# Refining a minibinder against peptide deformylase

Target, a peptide deformylase from Bacillales: MAIRIIVKDPDPVLREPAMEVTKFNSNLKKLLKDMAETMYDADGVGLAAPQVGISKRVIVVDIGDENGLIEMVNPVIVEEEGEQLGPEGCLSIPNLNGDVMRSDRIVVKGQNSDGETFTVEAQGFLSRAFQHEVDHLNGILFTDLAESVYDISERQKKGGE

Starting minibinder: QTIEESFERLLRFYEEKYGERMNEKIVEKIRRFYEAFKRRAEARGKEMSFRMLYIYADYYVSQ

The starting design met the target mainly through its second and third helices. Binder helix 2 and the following loop lay along target E37 to V45 and reached target D62. On helix 3, binder R51 addressed the target loop around C90 to P94, while binder I55 and Y59 covered target P87 and F125.

Every structure here, and every gain, loss or tie, was computed rather than measured. Each variant was compared with the reference, meaning the best design up to that point. Substitutions always refer to the binder.

## Helix 2, the connecting loop and their neighbors

S49G was predicted to be helpful and became the reference. This loop position kept its backbone hydrogen bond to target D43, giving up only the serine's close fit against that residue. Binder Y56 gained contacts with target V45 and I63. Glycine's flexibility may have let the neighboring helices settle more favorably.

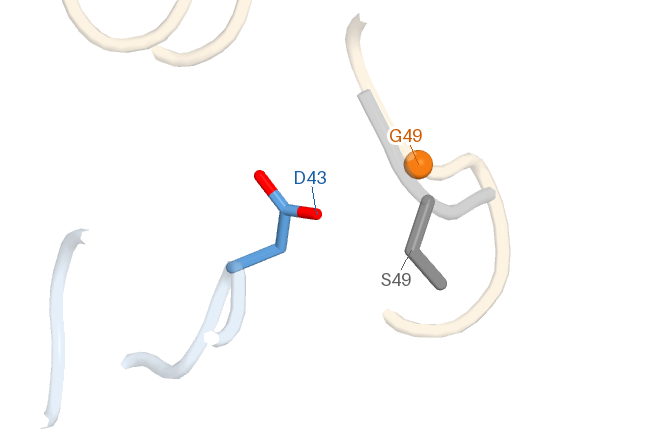
S49G beside target D43, with the old side chain in gray, the new one in orange and target residues in blue. Each close-up shows one of several predicted models, with close polar atoms joined by dashes; the discussion ignores those that don't recur across predictions.

A36K/Y54F gave a much poorer predicted binder, which could not be placed reliably on the target. Binder A36 had grazed target G64, and binder Y54 had rested against target R155. A long lysine may have crowded helix 2, or the tyrosine's hydroxyl may have mattered on helix 3.

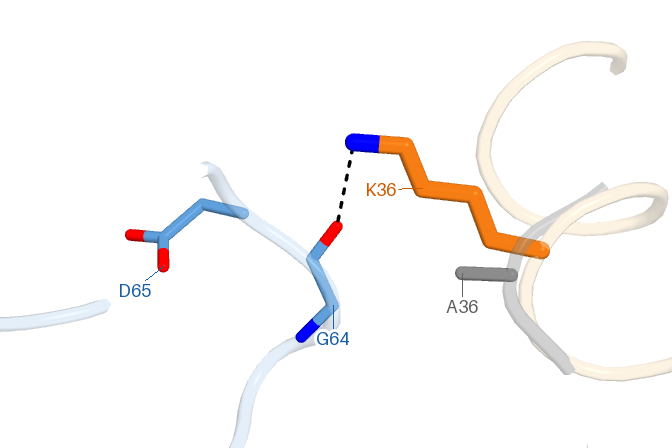
A36K near target G64 and D65.

F37A/R44A was predicted to be very harmful, and its position on the target was uncertain. Binder F37 had leaned on target V45, while binder R44 had paired with target E37 and lain against target Y40. Alanines probably removed too much surface and charge from helix 2.

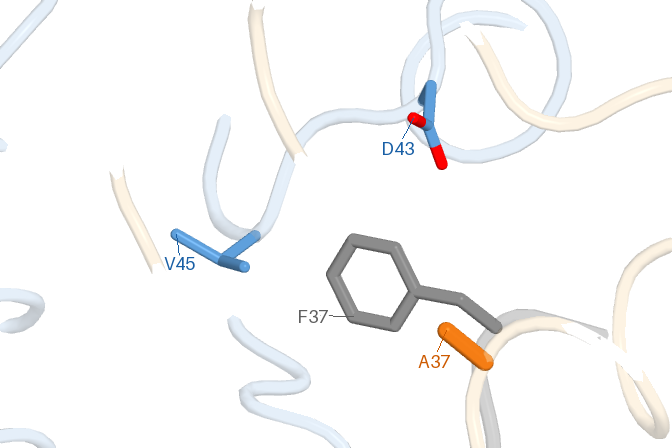
F37A near target D43 and V45.

R40F/Y54W/Y59M was also a far poorer predicted binder, with no dependable binding geometry. Binder R40 had formed a salt bridge with target D62 and hydrogen bonds to the target backbone, neither of which a phenyl ring can supply. The variant also enlarged the ring beside target R155 and removed the one covering target P87 and F125, so the cause remained ambiguous.

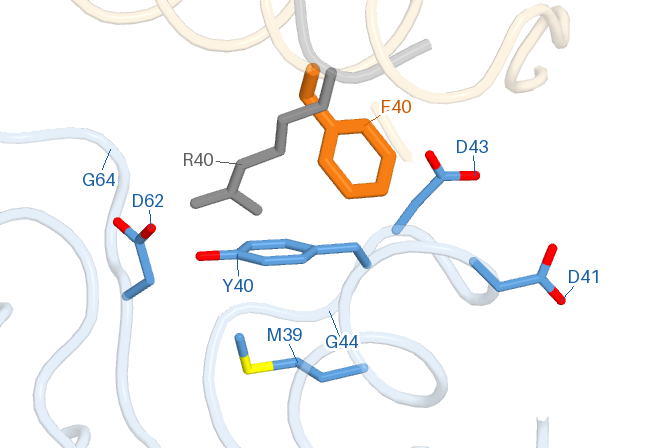
R40F, laid onto the earlier design's pose, near target Y40, G44 and D62.

F37M/D58E was predicted to be helpful, and both substitutions were carried forward. Binder M37 lay against target D43, while binder F33 took up the contact with target V45. On helix 3, E58 touched target P87 as D58 had. Flexible methionine may have fitted more easily, but the contacts gave no clear explanation: binder Y56 lost its recent gains, and binder K17 approached the like-charged target R155.

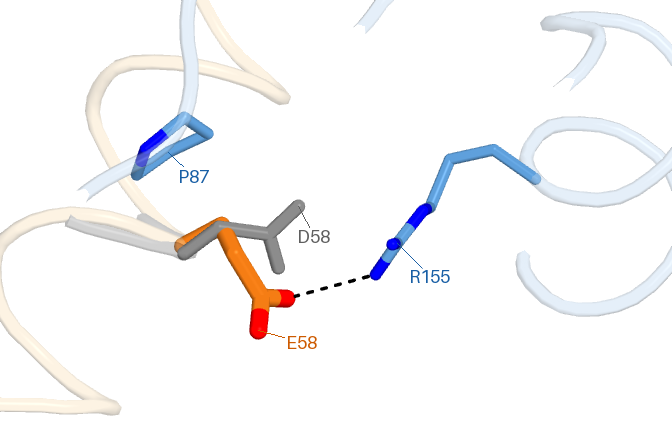
D58E near target P87 and R155.

With R44F/Y54N, predicted binding became much poorer and no trustworthy complex emerged. Phenylalanine could not reproduce binder R44's salt bridge with target E37. Asparagine was probably too short to replace binder Y54, which in this reference hydrogen-bonded to the backbone of target G159.

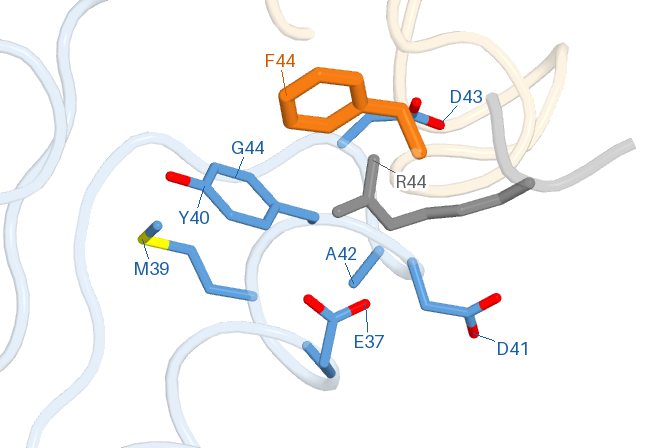
R44F, laid onto the earlier design's pose, near target E37 and Y40.

K46L/R51I was predicted to be strongly harmful, leaving the binder's placement unresolved. In the loop, binder K46 had engaged target D41 and D43. Binder R51 had hydrogen-bonded to target N97 and the backbone of target C90, I93 and L96. Hydrocarbon side chains offer neither charge nor hydrogen-bond donors, which likely left these polar groups without partners.

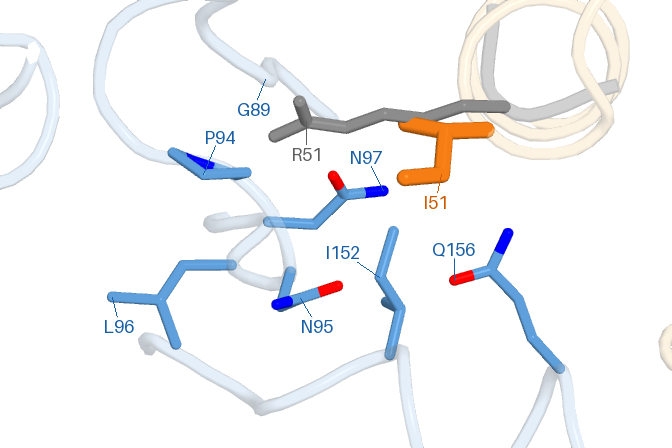
R51I near target P94, L96, N97 and I152.

M37Q/G49D made a far poorer predicted binder. Both new residues contacted target D43, with binder Q37 hydrogen-bonding to its backbone, but binder R40 lost part of its hold on target D62. Placing one aspartate against another plausibly caused repulsion, although the glutamine may have contributed.

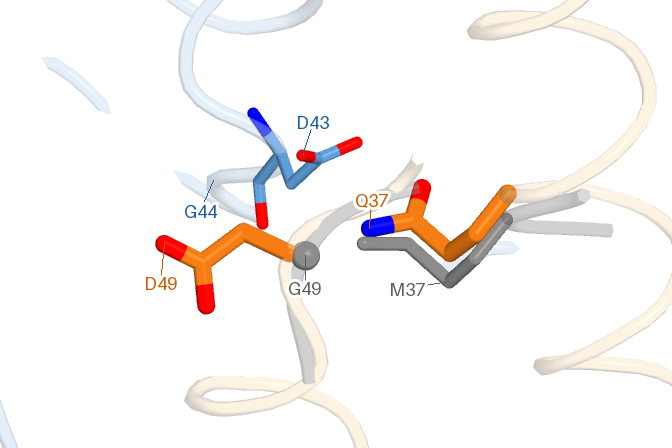
M37Q and G49D near target D43 and G44.

## Helix 3 and the surface around target P87 and F125

K46M/Y59L was predicted to be very harmful and yielded no reliable arrangement of the two chains. Methionine removed the loop's salt bridge to target D43. Leucine replaced binder Y59, whose ring had spanned target P87, G124 and F125 and which had hydrogen-bonded to target Q84. Preserving hydrophobic bulk alone was apparently insufficient for this pair.

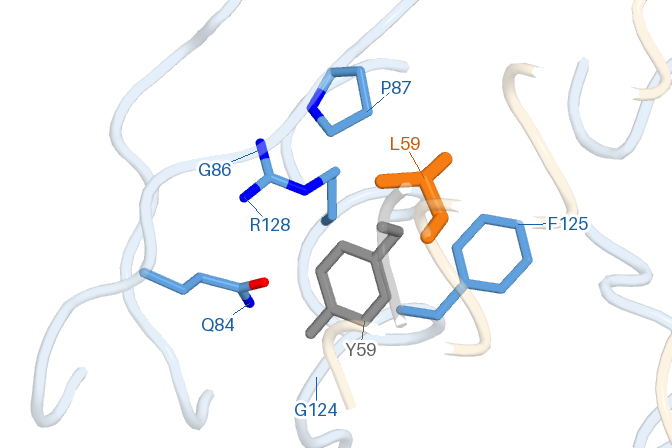
Y59L near target Q84, P87 and F125.

R9P/I55L/Y59H was a poorer predicted binder. Binder L55 no longer reached target F125, and the smaller ring of binder H59 lost target Q84 and P87. Thinner coverage of this patch may explain the decline. Proline could also have disturbed helix 1, where binder R9 had only brushed the target's C-terminus.

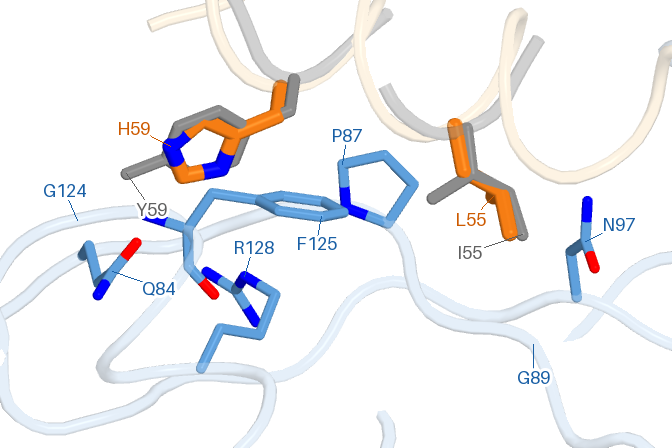
Y59H and I55L near target Q84, P87, N97 and F125.

The prediction for R44P/Y59Q was a much poorer binder, without a credible docked position. Proline removed the salt bridge to target E37 and may have distorted the end of helix 2. Glutamine could still form hydrogen bonds but lacked a ring to cover target P87 and F125.

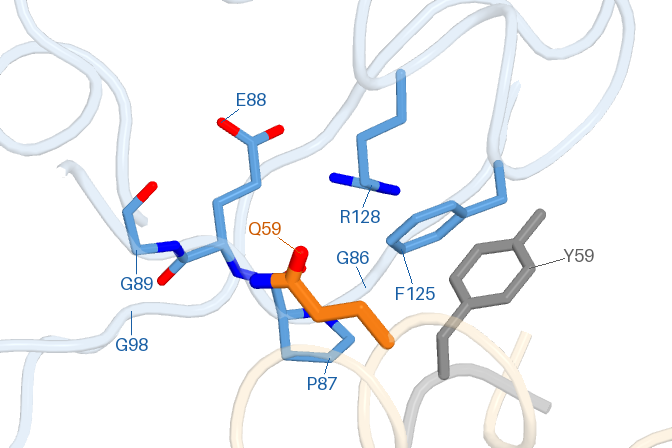
Y59Q, laid onto the earlier design's pose, near target P87, F125 and R128.

F13Y/Y59W was predicted to be markedly harmful. On helix 1, binder F13 had lain against target K158 and G159, whereas Y13 only skimmed G159. Binder W59 kept the hydrogen bond to target Q84 and reached target R128, but lacked tyrosine's bond to the backbone of target F125. Binder F33 and M37 lost contacts with target I63 and D43, respectively, suggesting a shift along helix 2.

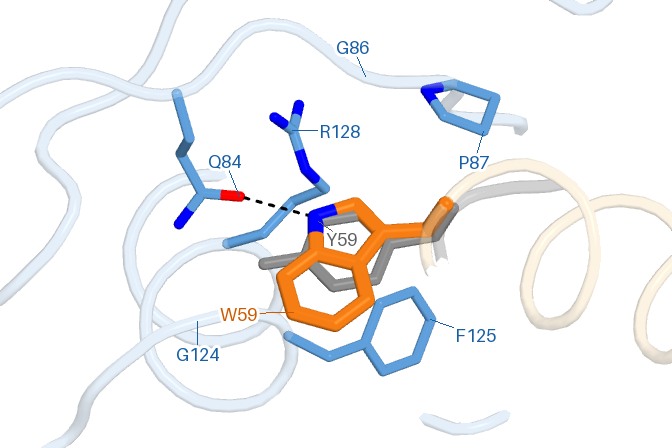
Y59W near target Q84, P87, F125 and R128.

S6R/F13Y/S62R gave a better predicted binder and became the reference. Near the end of helix 3, binder S62 had made no lasting contact, but R62 formed a salt bridge with target D99. On helix 1, binder R6 only grazed the target's tail and Y13 drew away from it. The new charge pair was the likeliest benefit, though it was not tested alone.

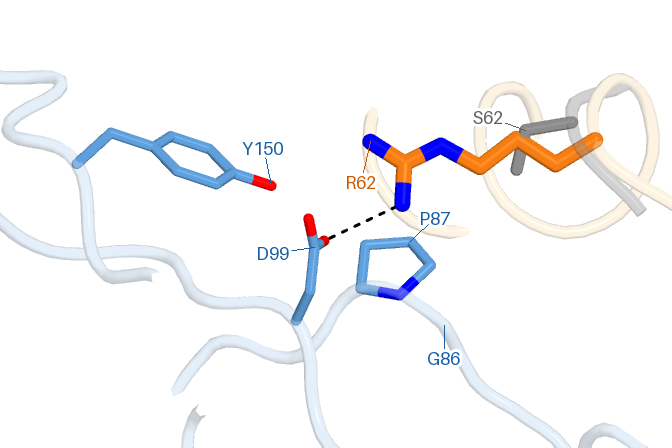
S62R near target P87 and D99.

Y59W/Y60L was predicted to be helpful, and both substitutions were kept. Binder W59 again hydrogen-bonded to target Q84 and extended across target P87 and F125 to R128. Binder L60 gave up the tyrosine's contact with target F125, which binder M52 now touched. Because W59 made the same contacts as in F13Y/Y59W, those alone could not explain the gain. The smaller neighbor at position 60, or the added arginines, may have changed how well it was accommodated.

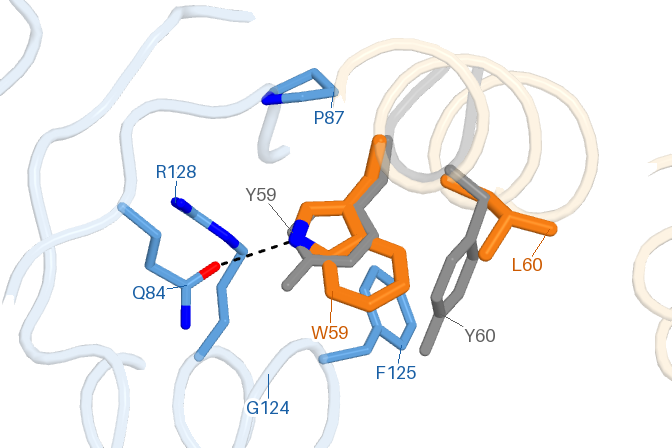
Y59W and Y60L near target Q84, P87, F125 and R128.

## Polar contacts around target D43, D99 and P94

M37N/R62H was a poorer predicted binder. Binder N37 lost methionine's contact with target D43, and binder H62 lost the salt bridge to target D99. Binder R40 also released the backbone of target G44. Both replacements probably lacked reach, and histidine is usually uncharged at neutral pH.

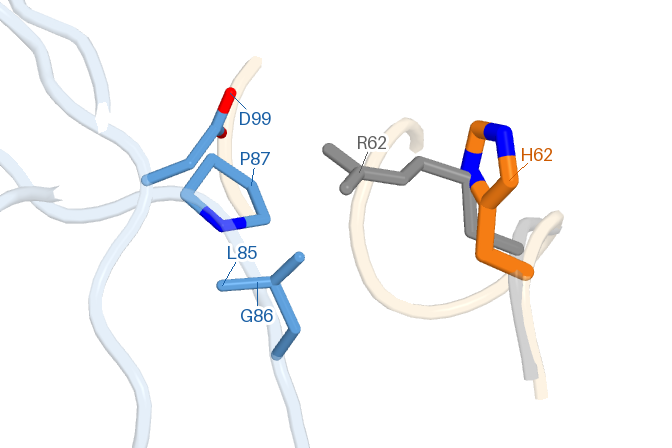
R62H near target P87 and D99.

A41T was predicted to be harmless but brought no clear gain, so the reference stood. On helix 2, binder T41 hydrogen-bonded to target D43, which the alanine had scarcely reached. Such a bond may merely replace one with water, adding little.

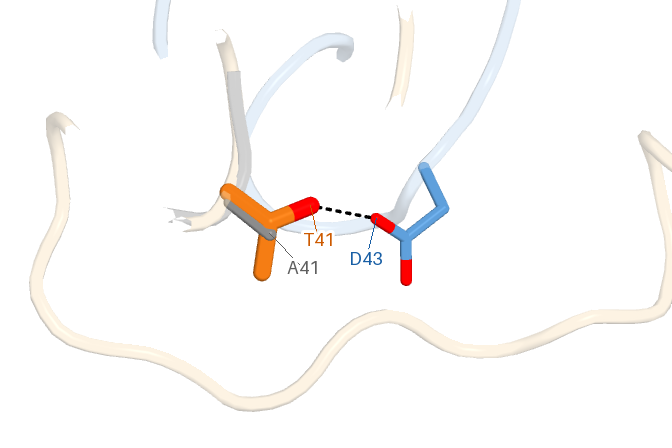
A41T beside target D43.

R6P/R51K/W59Y was predicted to be harmful. Binder K51 kept its charge and its bonds to the backbone of target C90 and P94, but lost those to target I93, L96 and N97. Lysine's compact amino group probably could not match the spread of arginine's donors. Binder Y59 lacked tryptophan's contacts with target Q84 and R128, and proline at the peripheral position 6 may have strained helix 1.

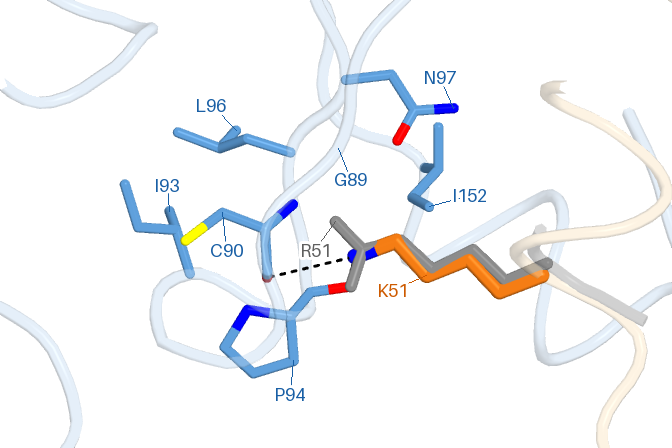
R51K near target C90, I93, P94, L96 and N97.

## What the target favors

The best design overall came from the Y59W/Y60L variant and carried S6R/F13Y/F37M/S49G/D58E/Y59W/Y60L/S62R. It was a far better predicted binder than the start, with a confidently modelled interface.

Its sequence: QTIEERFERLLRYYEEKYGERMNEKIVEKIRRFYEAMKRRAEARGKEMGFRMLYIYAEWLVRQ

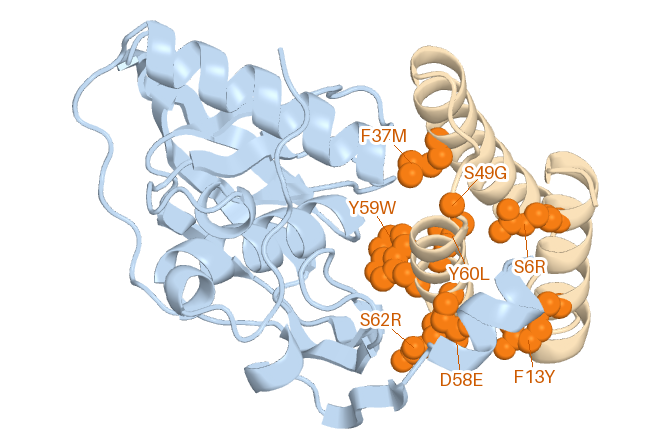
The final complex, with the target in pale blue, the binder in pale orange and side chains that differ from the start as orange spheres.

The predictions favored long, positively charged side chains facing the target's acidic residues: binder R40 at D62, R44 at E37, K46 at D41 or D43, and R62 at D99. They also favored arginine at binder position 51, donating hydrogen bonds along the target backbone from C90 to L96.

Between these polar anchors, the preferred surface was hydrophobic. Binder F33, M52, I55 and Y56 gathered around target V45 and F125. Binder position 59 suited a large aromatic residue over target P87 that could also hydrogen-bond to target Q84, with tryptophan succeeding only in the background containing R6, L60 and R62. Beside target D43, the predictions favored methionine at binder position 37 and glycine at 49.

They argued against removing the positive charges, shrinking the side chain at binder position 59, placing an acid beside target D43 or putting proline in the helices. Most of these preferences came from combined substitutions, so the contribution of each position remained an inference.